The surface this nanobody covered was almost entirely helical, a patchwork of small, greasy and charged side chains with one aspartate on a connecting loop. It belonged to a periplasmic heavy metal sensor from Bacteroidia. Every structure and binding outcome here was computed, not measured.

Target: MKKILVFVLVTVLAMGSGSAQQRDPGIRLRAEIEGLTNALNLSQEDVAKITPIVTEAQTKQIEAFSKMREEGKLDRFQMHDEITKMRAETDKKLKEVLTPEQGAKLDAHRKKQAQDKAKKMQGQ

Starting nanobody: QVQLVESGGGLVQAGGTLKLSCAASGSTSNIFWMAWYRQAPGKQRELVASIINGRFPFYADSVKGRFTISKDNAENTLYLRMNSLKPEDTAVYYCKAFQVEDGKIYDYWGQGTQVTVSS

Co-folded model of the target and the binder:
């Protein structure tokens, strides 16, 4: 199940909801790094390894949506598909610098994020 | 370990233009985000604009189309070009940065520069 982080990132970039601080991609990037650090119990060295990976993922996502918008191709299904692919690529890169135990915790963390987002969507 | 110093504030008439600068010095590696905030008297400090790695700007709705953020990576200097200024833009403008160092993310703030827009 791959859809929930998609909506968080899409909301920040595409929908512009909430205050400017709540919508800022860099503030959300910081939250992602800190969330991974806590959920995976990352060491100082691990944080240094993952930070460029998640930063690149965020900037590539911004570039991809800007390009899709310019081409008139920005719609909900294409956005979802592209974010899902980028997430899978990012998690693969993260697992290359994490231990197998941390990679399993990453998978669990992604599953919990998907469950929490699904509950929020149902309660709307 | 990172020092941020703002400059370029002043008094300007409504409709005018100002360019703010924020010079970063010290151990400036791994700064991945910089921003301008502002605080008007009696109000909370608010985000105005930000930029990731000097390449990906973001703007508050109230300034979009009037303000332009940019960063000169060679000079480690953040800029805010403010066009079509309004009295409601009157505030102290602060520079902020995020840096990853030793597995933690640190915030740095500048001291602020006053912008006053007269009607």
């Amino acid at each position: 199940m791959k859809k929930i982080l998609v909506f968080v990132l899409v909301t920040v970039l595409a929908m512009g909801s909430g205050s400017a601080q709540q919508r800022d991609p860099g503030i959300r990037l910081r939250a992602e790094i800190e969330g991974l650090t806590n959920a995976l119990n990352l060491s100082q060295e691990d944080v240094a390894k993952i930070t460029p990976i998640v930063t690149e993922a965020q900037t590539k996502q911004i570039e991809a949506f800007s390009k899709m918008r310019e081409e008139g191709k920005l719609d909900r299904f294409q956005m979802h598909d592209e974010i899902t692919k980028m997430r899978a690529e990012t998690d693969k890169k993260l697992k290359e610098v994490l231990t197998p135990e941390q990679g399993a915790k990453l998978d669990a963390h992604r599953k919990k994020q998907a469950q929490d987002k699904a509950k929020k969507m149902q309660g709307q | 370990q990172v020092q941020l110093v703002e400059s370029g504030g002043g008094l300007v008439q409504a409709g005018g233009t100002l360019k703010l600068s924020c010079a970063a010095s010290g151990s400036t590696s791994n700064i991945f985000w910089m921003a301008w905030y502002r605080q008007a008297p009696g109000k909370q400090r608010e985000l105005v604009a930000s930029i990731i790695n000097g390449r990906f700007p973001f703007y508050a709705d109230s300034v979009k189309g009037r303000f332009t953020i940019s960063k000169d990576n060679a000079e480690n200097t953040l800029y805010l070009r403010m066009n079509s200024l309004k009295p409601e833009d009157t505030a102290v403008y602060y520079c902020k940065a995020f840096q990853v160092e030793d597995g933690k993310i640190y915030d740095y703030w500048g001291q602020g520069t006053q912008v006053t827009v007269s009607s």

Numbering runs sequentially along each chain, not by an antibody scheme. Mutations are always in the binder, and the partners they touch are the target's.

## Round 1: Asp102Asn, Gly103His

In CDR3, Asp102 and Gly103 grazed target Gln44, and the glycine also brushed Val47. Mutating both left the predicted hold far looser than the starting design's. His103 hydrogen-bonded to the Leu42 backbone and met Ser43, gains that did not explain the result.

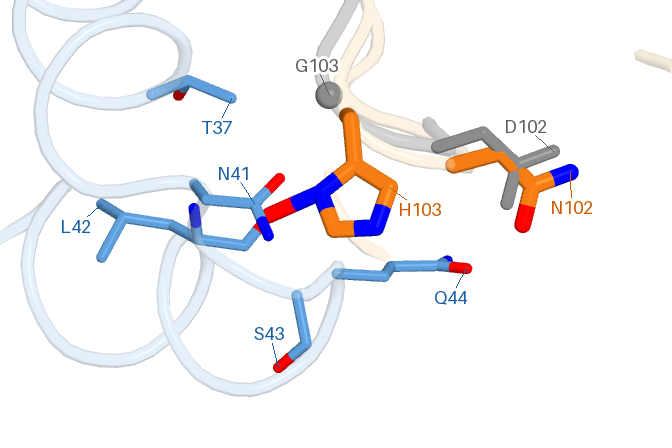
Gly103His and Asp102Asn near target Leu42, Ser43 and Gln44, with the old binder overlaid on the new pose (old side chains gray, new orange, target blue). These views use one predicted model apiece and draw its polar contacts as dashes; the text counts only contacts that most of the models share.

## Round 2: Phe56Leu, Ile105Leu

Phe56 in CDR2 rested on target Thr59, Ile62 and Glu63, while Ile105 in CDR3 touched Arg30 and Ile33. Leucines at both would probably compromise binding. Leu56 lost Glu63, and Leu105 reached Glu34 but dropped a backbone hydrogen bond to Arg30, perhaps reflecting a poorer shape match.

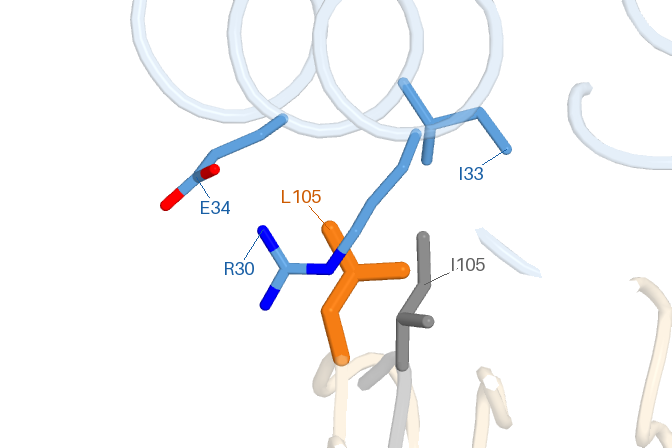
Ile105Leu beside target Arg30, Ile33 and Glu34.

## Round 3: Phe58Lys, Phe98Leu

Phe58 in CDR2 covered target Ala20, Arg23, Asp24 and Pro25, and Phe98 in CDR3 met Ile27 and Arg30. Together, the mutations appeared to strongly disfavor modelled binding. The nanobody docked differently, with Lys58 finding no stable partner and Leu98 touching only Gly26. One or both rings had probably anchored the original orientation.

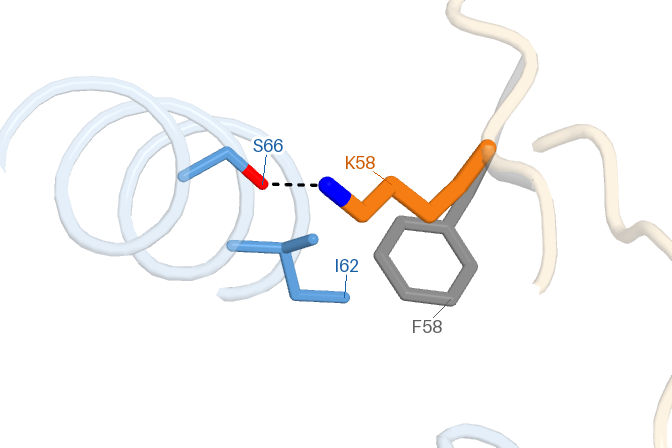
Phe58Lys with target Ile62 and Ser66, the old binder overlaid on the new pose.

## Round 4: Asn53Arg, Asp102Ser

This round examined two light contacts, CDR2's Asn53 with target Thr55 and Asp102 with Gln44. Predicted binding was greatly diminished. Arg53 settled against Thr55, but binder Phe32 and Phe98 lost Leu29 and Ile27 respectively. Accommodating the long arginine may have disturbed the wider fit.

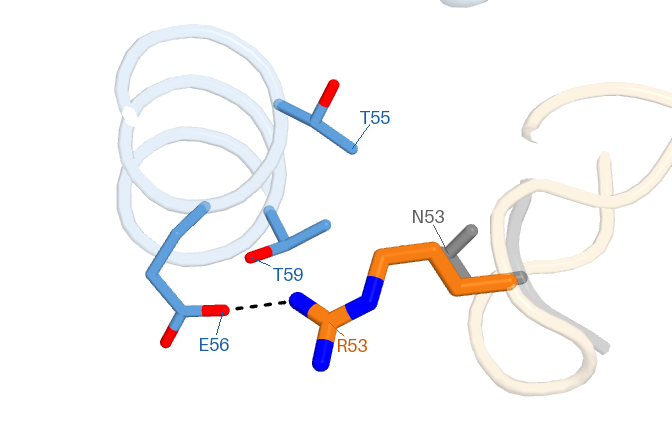
Asn53Arg near target Thr55, Glu56 and Thr59.

## Round 5: Phe32Gln, Ile52Leu

Phe32 in CDR1 leaned on target Leu29, and Ile52 in CDR2 on Pro25 and Gly26. The takeaway was that predicted binding improved, and this variant replaced the starting design as the current lead.

Leu52 kept both partners, Gln32 skimmed Thr51 and Thr55, and binder Lys104 picked up Gln44. A polar amide may have suited those threonines, though neither mutation was tested alone. Binder Ile105 lost its backbone hydrogen bond to Arg30, so that bond looked dispensable.

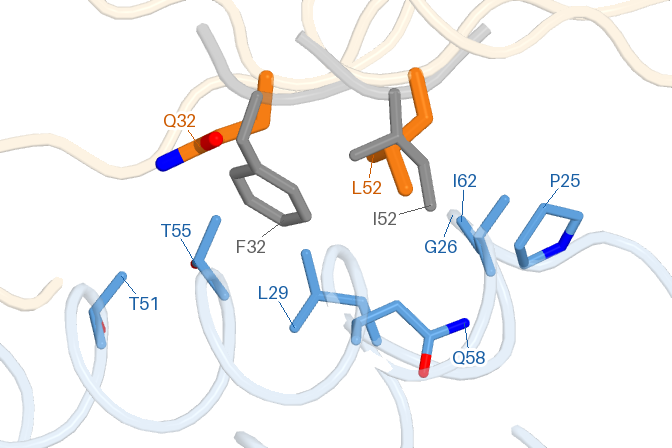
Ile52Leu and Phe32Gln among target Pro25, Gly26, Leu29, Thr51 and Thr55.

## Round 6: Leu52Phe, Phe98Ile, Asp107Gly

Leu52 lay on target Pro25 and Gly26, Phe98 touched Gly26 and Arg30, and CDR3's Asp107 formed a salt bridge with Arg30. The triple variant showed far poorer predicted binding. No reliable pose emerged, so crowding at position 52 and loss of the charge pair were only plausible causes.

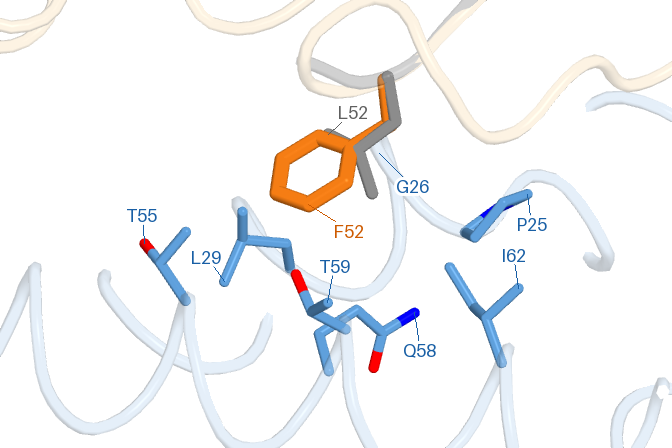
Leu52Phe overlaid on the earlier pose, near target Pro25, Gly26 and Gln58.

## Round 7: Trp33Glu, Phe56Val, Lys104Arg

Trp33 in CDR1 hydrogen-bonded to target Asp24 and covered Gly26 and Ile27. Phe56 sat on Thr59, Ile62 and Glu63, and Lys104 on Gln44. The three mutations left the predicted hold tighter, and all joined the current lead.

Val56 and Arg104 kept their predecessors' partners. Glu33 hydrogen-bonded to the Gly26 backbone, despite lying near the like-charged Asp24, and binder Gln32 gained a hydrogen bond to Thr55 plus contact with Leu29 and Thr51. Shedding two bulky rings may have let the loops settle more snugly.

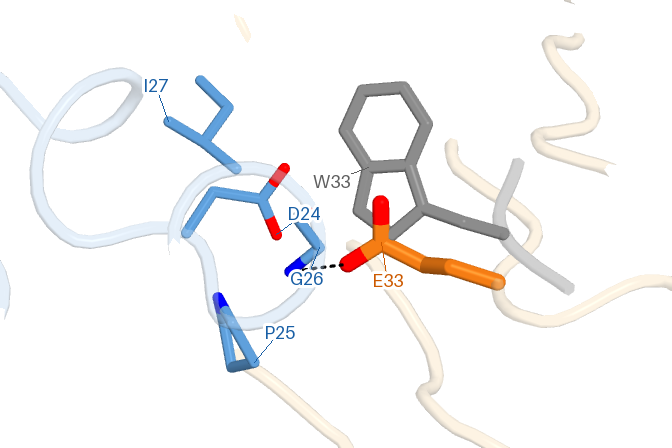
Trp33Glu beside target Asp24, Pro25, Gly26 and Ile27.

## Round 8: Leu52Lys, Phe58Ala

Leu52 now touched target Pro25 and Gln58, while Phe58 still spanned Ala20 and Arg23 through Pro25. These mutations would probably compromise binding severely. The complex could not be modelled with confidence, but adding a charge and removing a ring plausibly spoiled the nonpolar cover over Pro25.

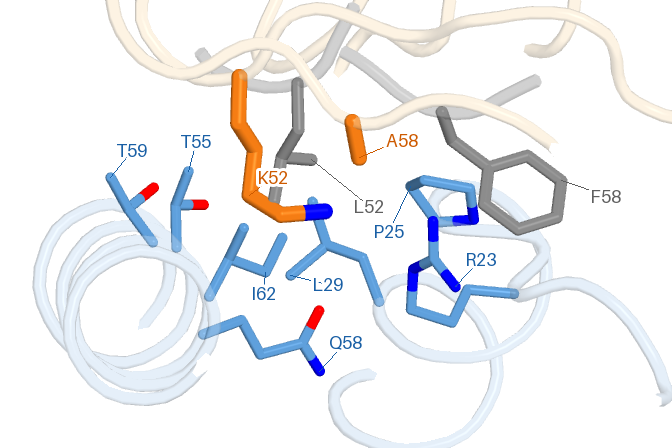
Leu52Lys and Phe58Ala with target Arg23, Pro25 and Gln58.

## Round 9: Ser50Ala, Val56Ile, Arg104Gly

Ser50 in CDR2 hydrogen-bonded to target Asp24, Val56 met Thr59, Ile62 and Glu63, and Arg104 met Gln44. As a set, the mutations appeared to disfavor computed binding. Ala50 touched Pro25 but lacked the bonding hydroxyl, Ile56 lost Ile62, and Gly104 hardly reached Gln44. New links from binder Tyr37 and Lys96 to Asp24 apparently did not compensate.

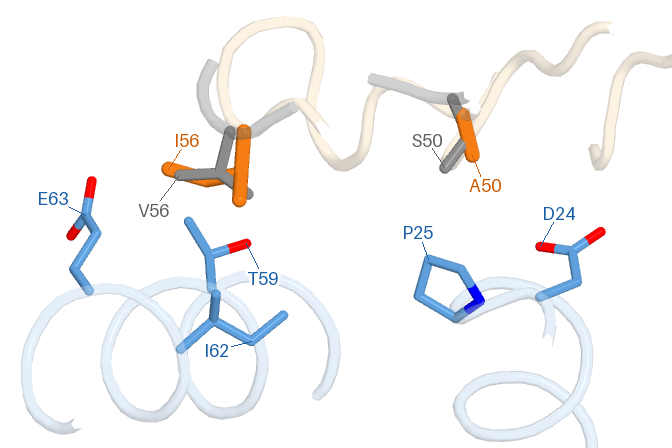
Val56Ile and Ser50Ala near target Asp24, Pro25, Thr59, Ile62 and Glu63.

## Round 10: Phe58Trp, Gly103Val

Under examination were Phe58, on the target's Ala20 to Pro25 patch, and Gly103, which skirted Gln44, Val47 and Ala48. Predicted binding was sharply diminished. The pose shifted, with Val103 pressing on Gln44 and Val47 and Trp58 keeping only Arg23 and Pro25. Binder Asp61 lost its salt bridge to Arg23. Extra bulk at either site may have displaced the nanobody.

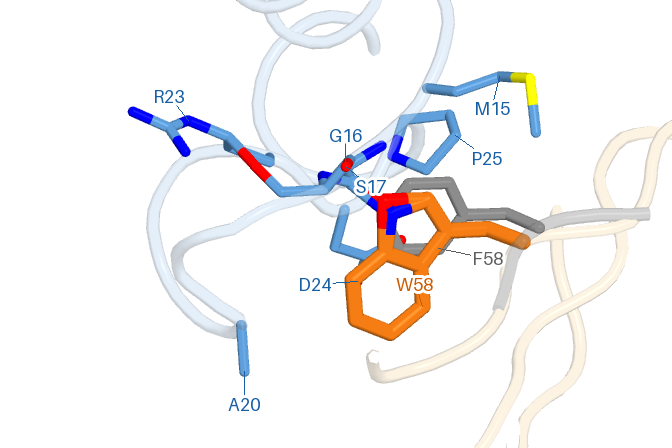
Phe58Trp with target Ala20, Arg23, Asp24 and Pro25.

## Round 11: Leu52Asp, Arg104Gly, Asp107Phe

Leu52 contacted target Pro25 and Gln58, Arg104 lay against Gln44, and Asp107 paired with Arg30. The upshot was that predicted binding deteriorated badly. There was no trustworthy pose to inspect, though burying a carboxylate beside Pro25 and removing Arg30's acidic partner could both have been costly.

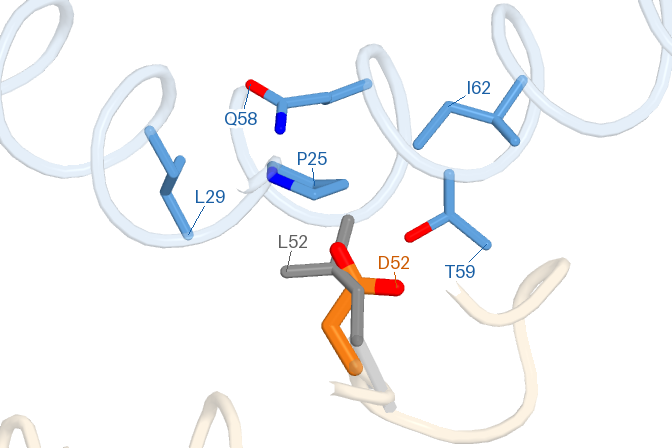
Leu52Asp overlaid on the earlier pose, near target Pro25, Leu29 and Gln58.

## Round 12: Asn53Tyr, Phe58Leu

In the current lead, Asn53 touched target Thr55 and hydrogen-bonded to Glu56 and Thr59, while Phe58 held its patch around Arg23. The variant showed poorer predicted binding. Tyr53 traded those bonds for one to the backbone of target Pro52, Leu58 moved to Ile62, and binder Ser50 lost its bond to Asp24. Neither replacement seemed to do the old residue's job.

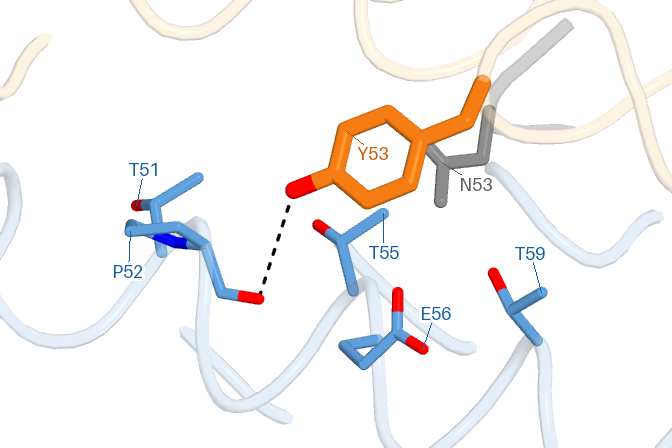
Asn53Tyr beside target Pro52, Thr55, Glu56 and Thr59.

## Round 13: Glu33Tyr, Phe58Val

Glu33 bonded to the target's Gly26 backbone near Asp24, one of Phe58's partners. Mutating both left the predicted hold looser than the current lead's. Tyr33 removed the like-charge pairing and hydrogen-bonded to Asp24, but Val58 reached only Pro25 and Ile62, and binder Ser50 again let go of Asp24. Those losses may have outweighed any electrostatic relief.

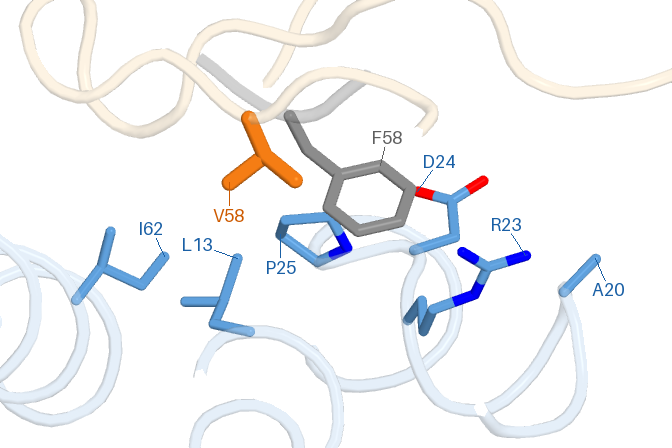
Phe58Val with target Ala20, Arg23, Asp24, Pro25 and Ile62.

## Round 14: Phe98Ile, Arg104Lys

Phe98 lay across target Gly26, Leu29 and Arg30, and Arg104 against Gln44. These swaps would probably compromise binding. Ile98 retained only Gly26, and Lys104 made no lasting contact. Since an earlier lead had carried lysine there, the missing ring was the likelier cause.

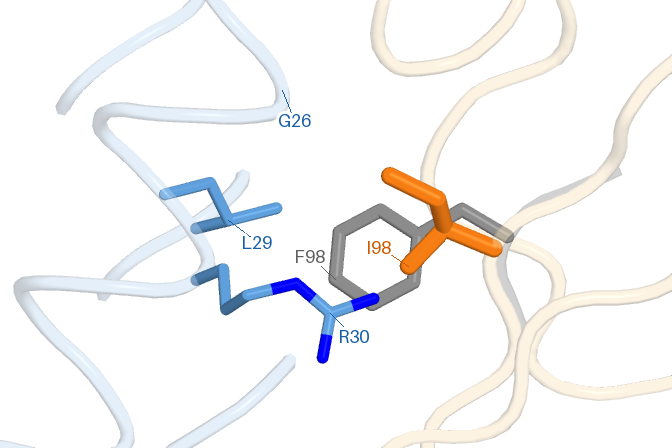
Phe98Ile near target Gly26, Leu29 and Arg30.

## Round 15: Asn53Ser, Val100Met, Gly103Glu

Asn53 engaged target Thr55, Glu56 and Thr59, CDR3's Val100 touched Thr51, and Gly103 hovered by Gln44, Val47 and Ala48. Combined, the mutations appeared to heavily disfavor modelled binding. Ser53 kept only Thr59, while Met100 added Ile33 and Val47, and Glu103 met Gln44 and Val47. A thinner polar network, a crowded CDR3 or both could have been responsible.

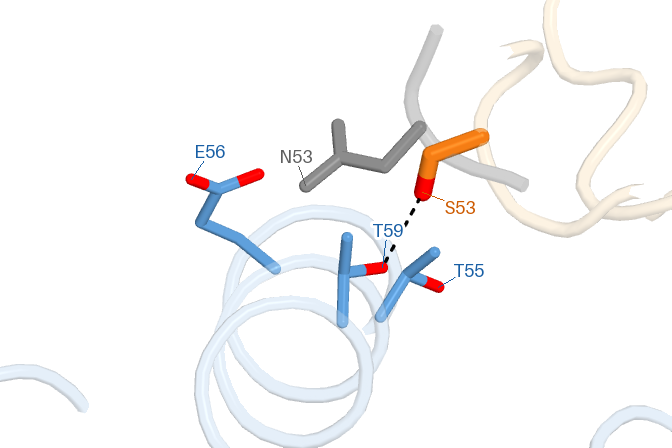
Asn53Ser beside target Thr55, Glu56 and Thr59.

## Round 16: Phe58Val, Phe98Trp

This round examined Phe58, over target Ala20 and Arg23 through Pro25, and Phe98, over Gly26, Leu29 and Arg30. Predicted binding was diminished. Trp98 kept those partners and added Ile33, but Val58 held only Pro25, suggesting that a larger ring at one site could not repay its removal at the other.

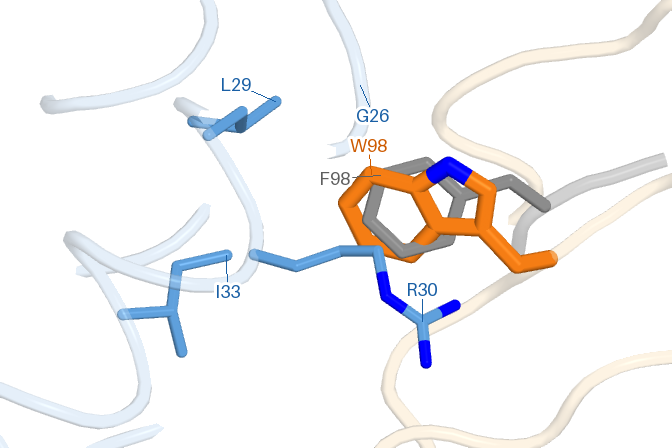
Phe98Trp with target Gly26, Leu29, Arg30 and Ile33.

## What the predictions favored

The best design was the lead from round 7, carrying Phe32Gln, Trp33Glu, Ile52Leu, Phe56Val and Lys104Arg. It was predicted to bind far better than the start, with a confidently modelled interface.

Final nanobody: QVQLVESGGGLVQAGGTLKLSCAASGSTSNIQEMAWYRQAPGKQRELVASILNGRVPFYADSVKGRFTISKDNAENTLYLRMNSLKPEDTAVYYCKAFQVEDGRIYDYWGQGTQVTVSS

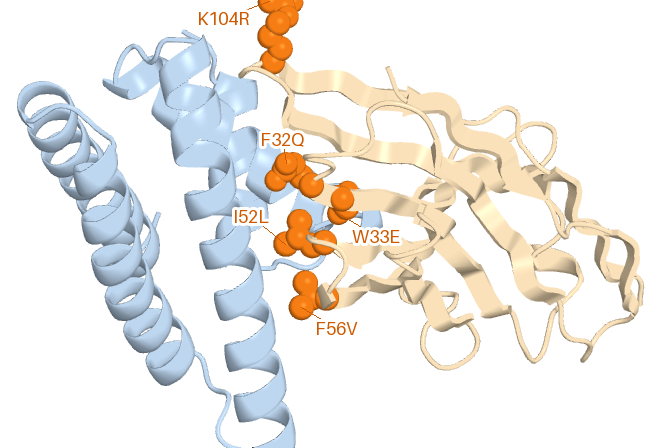
The final complex, with the target pale blue, the binder pale orange and side chains that differ from the start as orange spheres.

Mutations always came in groups, so preferences at single positions remained inferences. The predictions favored a nonpolar core of binder Phe58, Leu52 and Phe98 over the target's Ala20 to Arg30 stretch. Every variant that replaced either phenylalanine fared worse, even with tryptophan.

Around that core, the favored design placed binder Gln32 and Asn53 to hydrogen-bond with the target's Thr55 to Thr59 stretch, Ser50 with Asp24, and Glu33 with the Gly26 backbone. Binder Asp61 and Asp107 paired with target Arg23 and Arg30, and binder Arg55 with target Glu56 and Glu63. A compact valine sufficed at binder position 56.

The predictions argued against a charge or a ring at binder position 52, against replacing Asn53 or Asp107, and against bulky side chains in place of Gly103, even when they added contacts.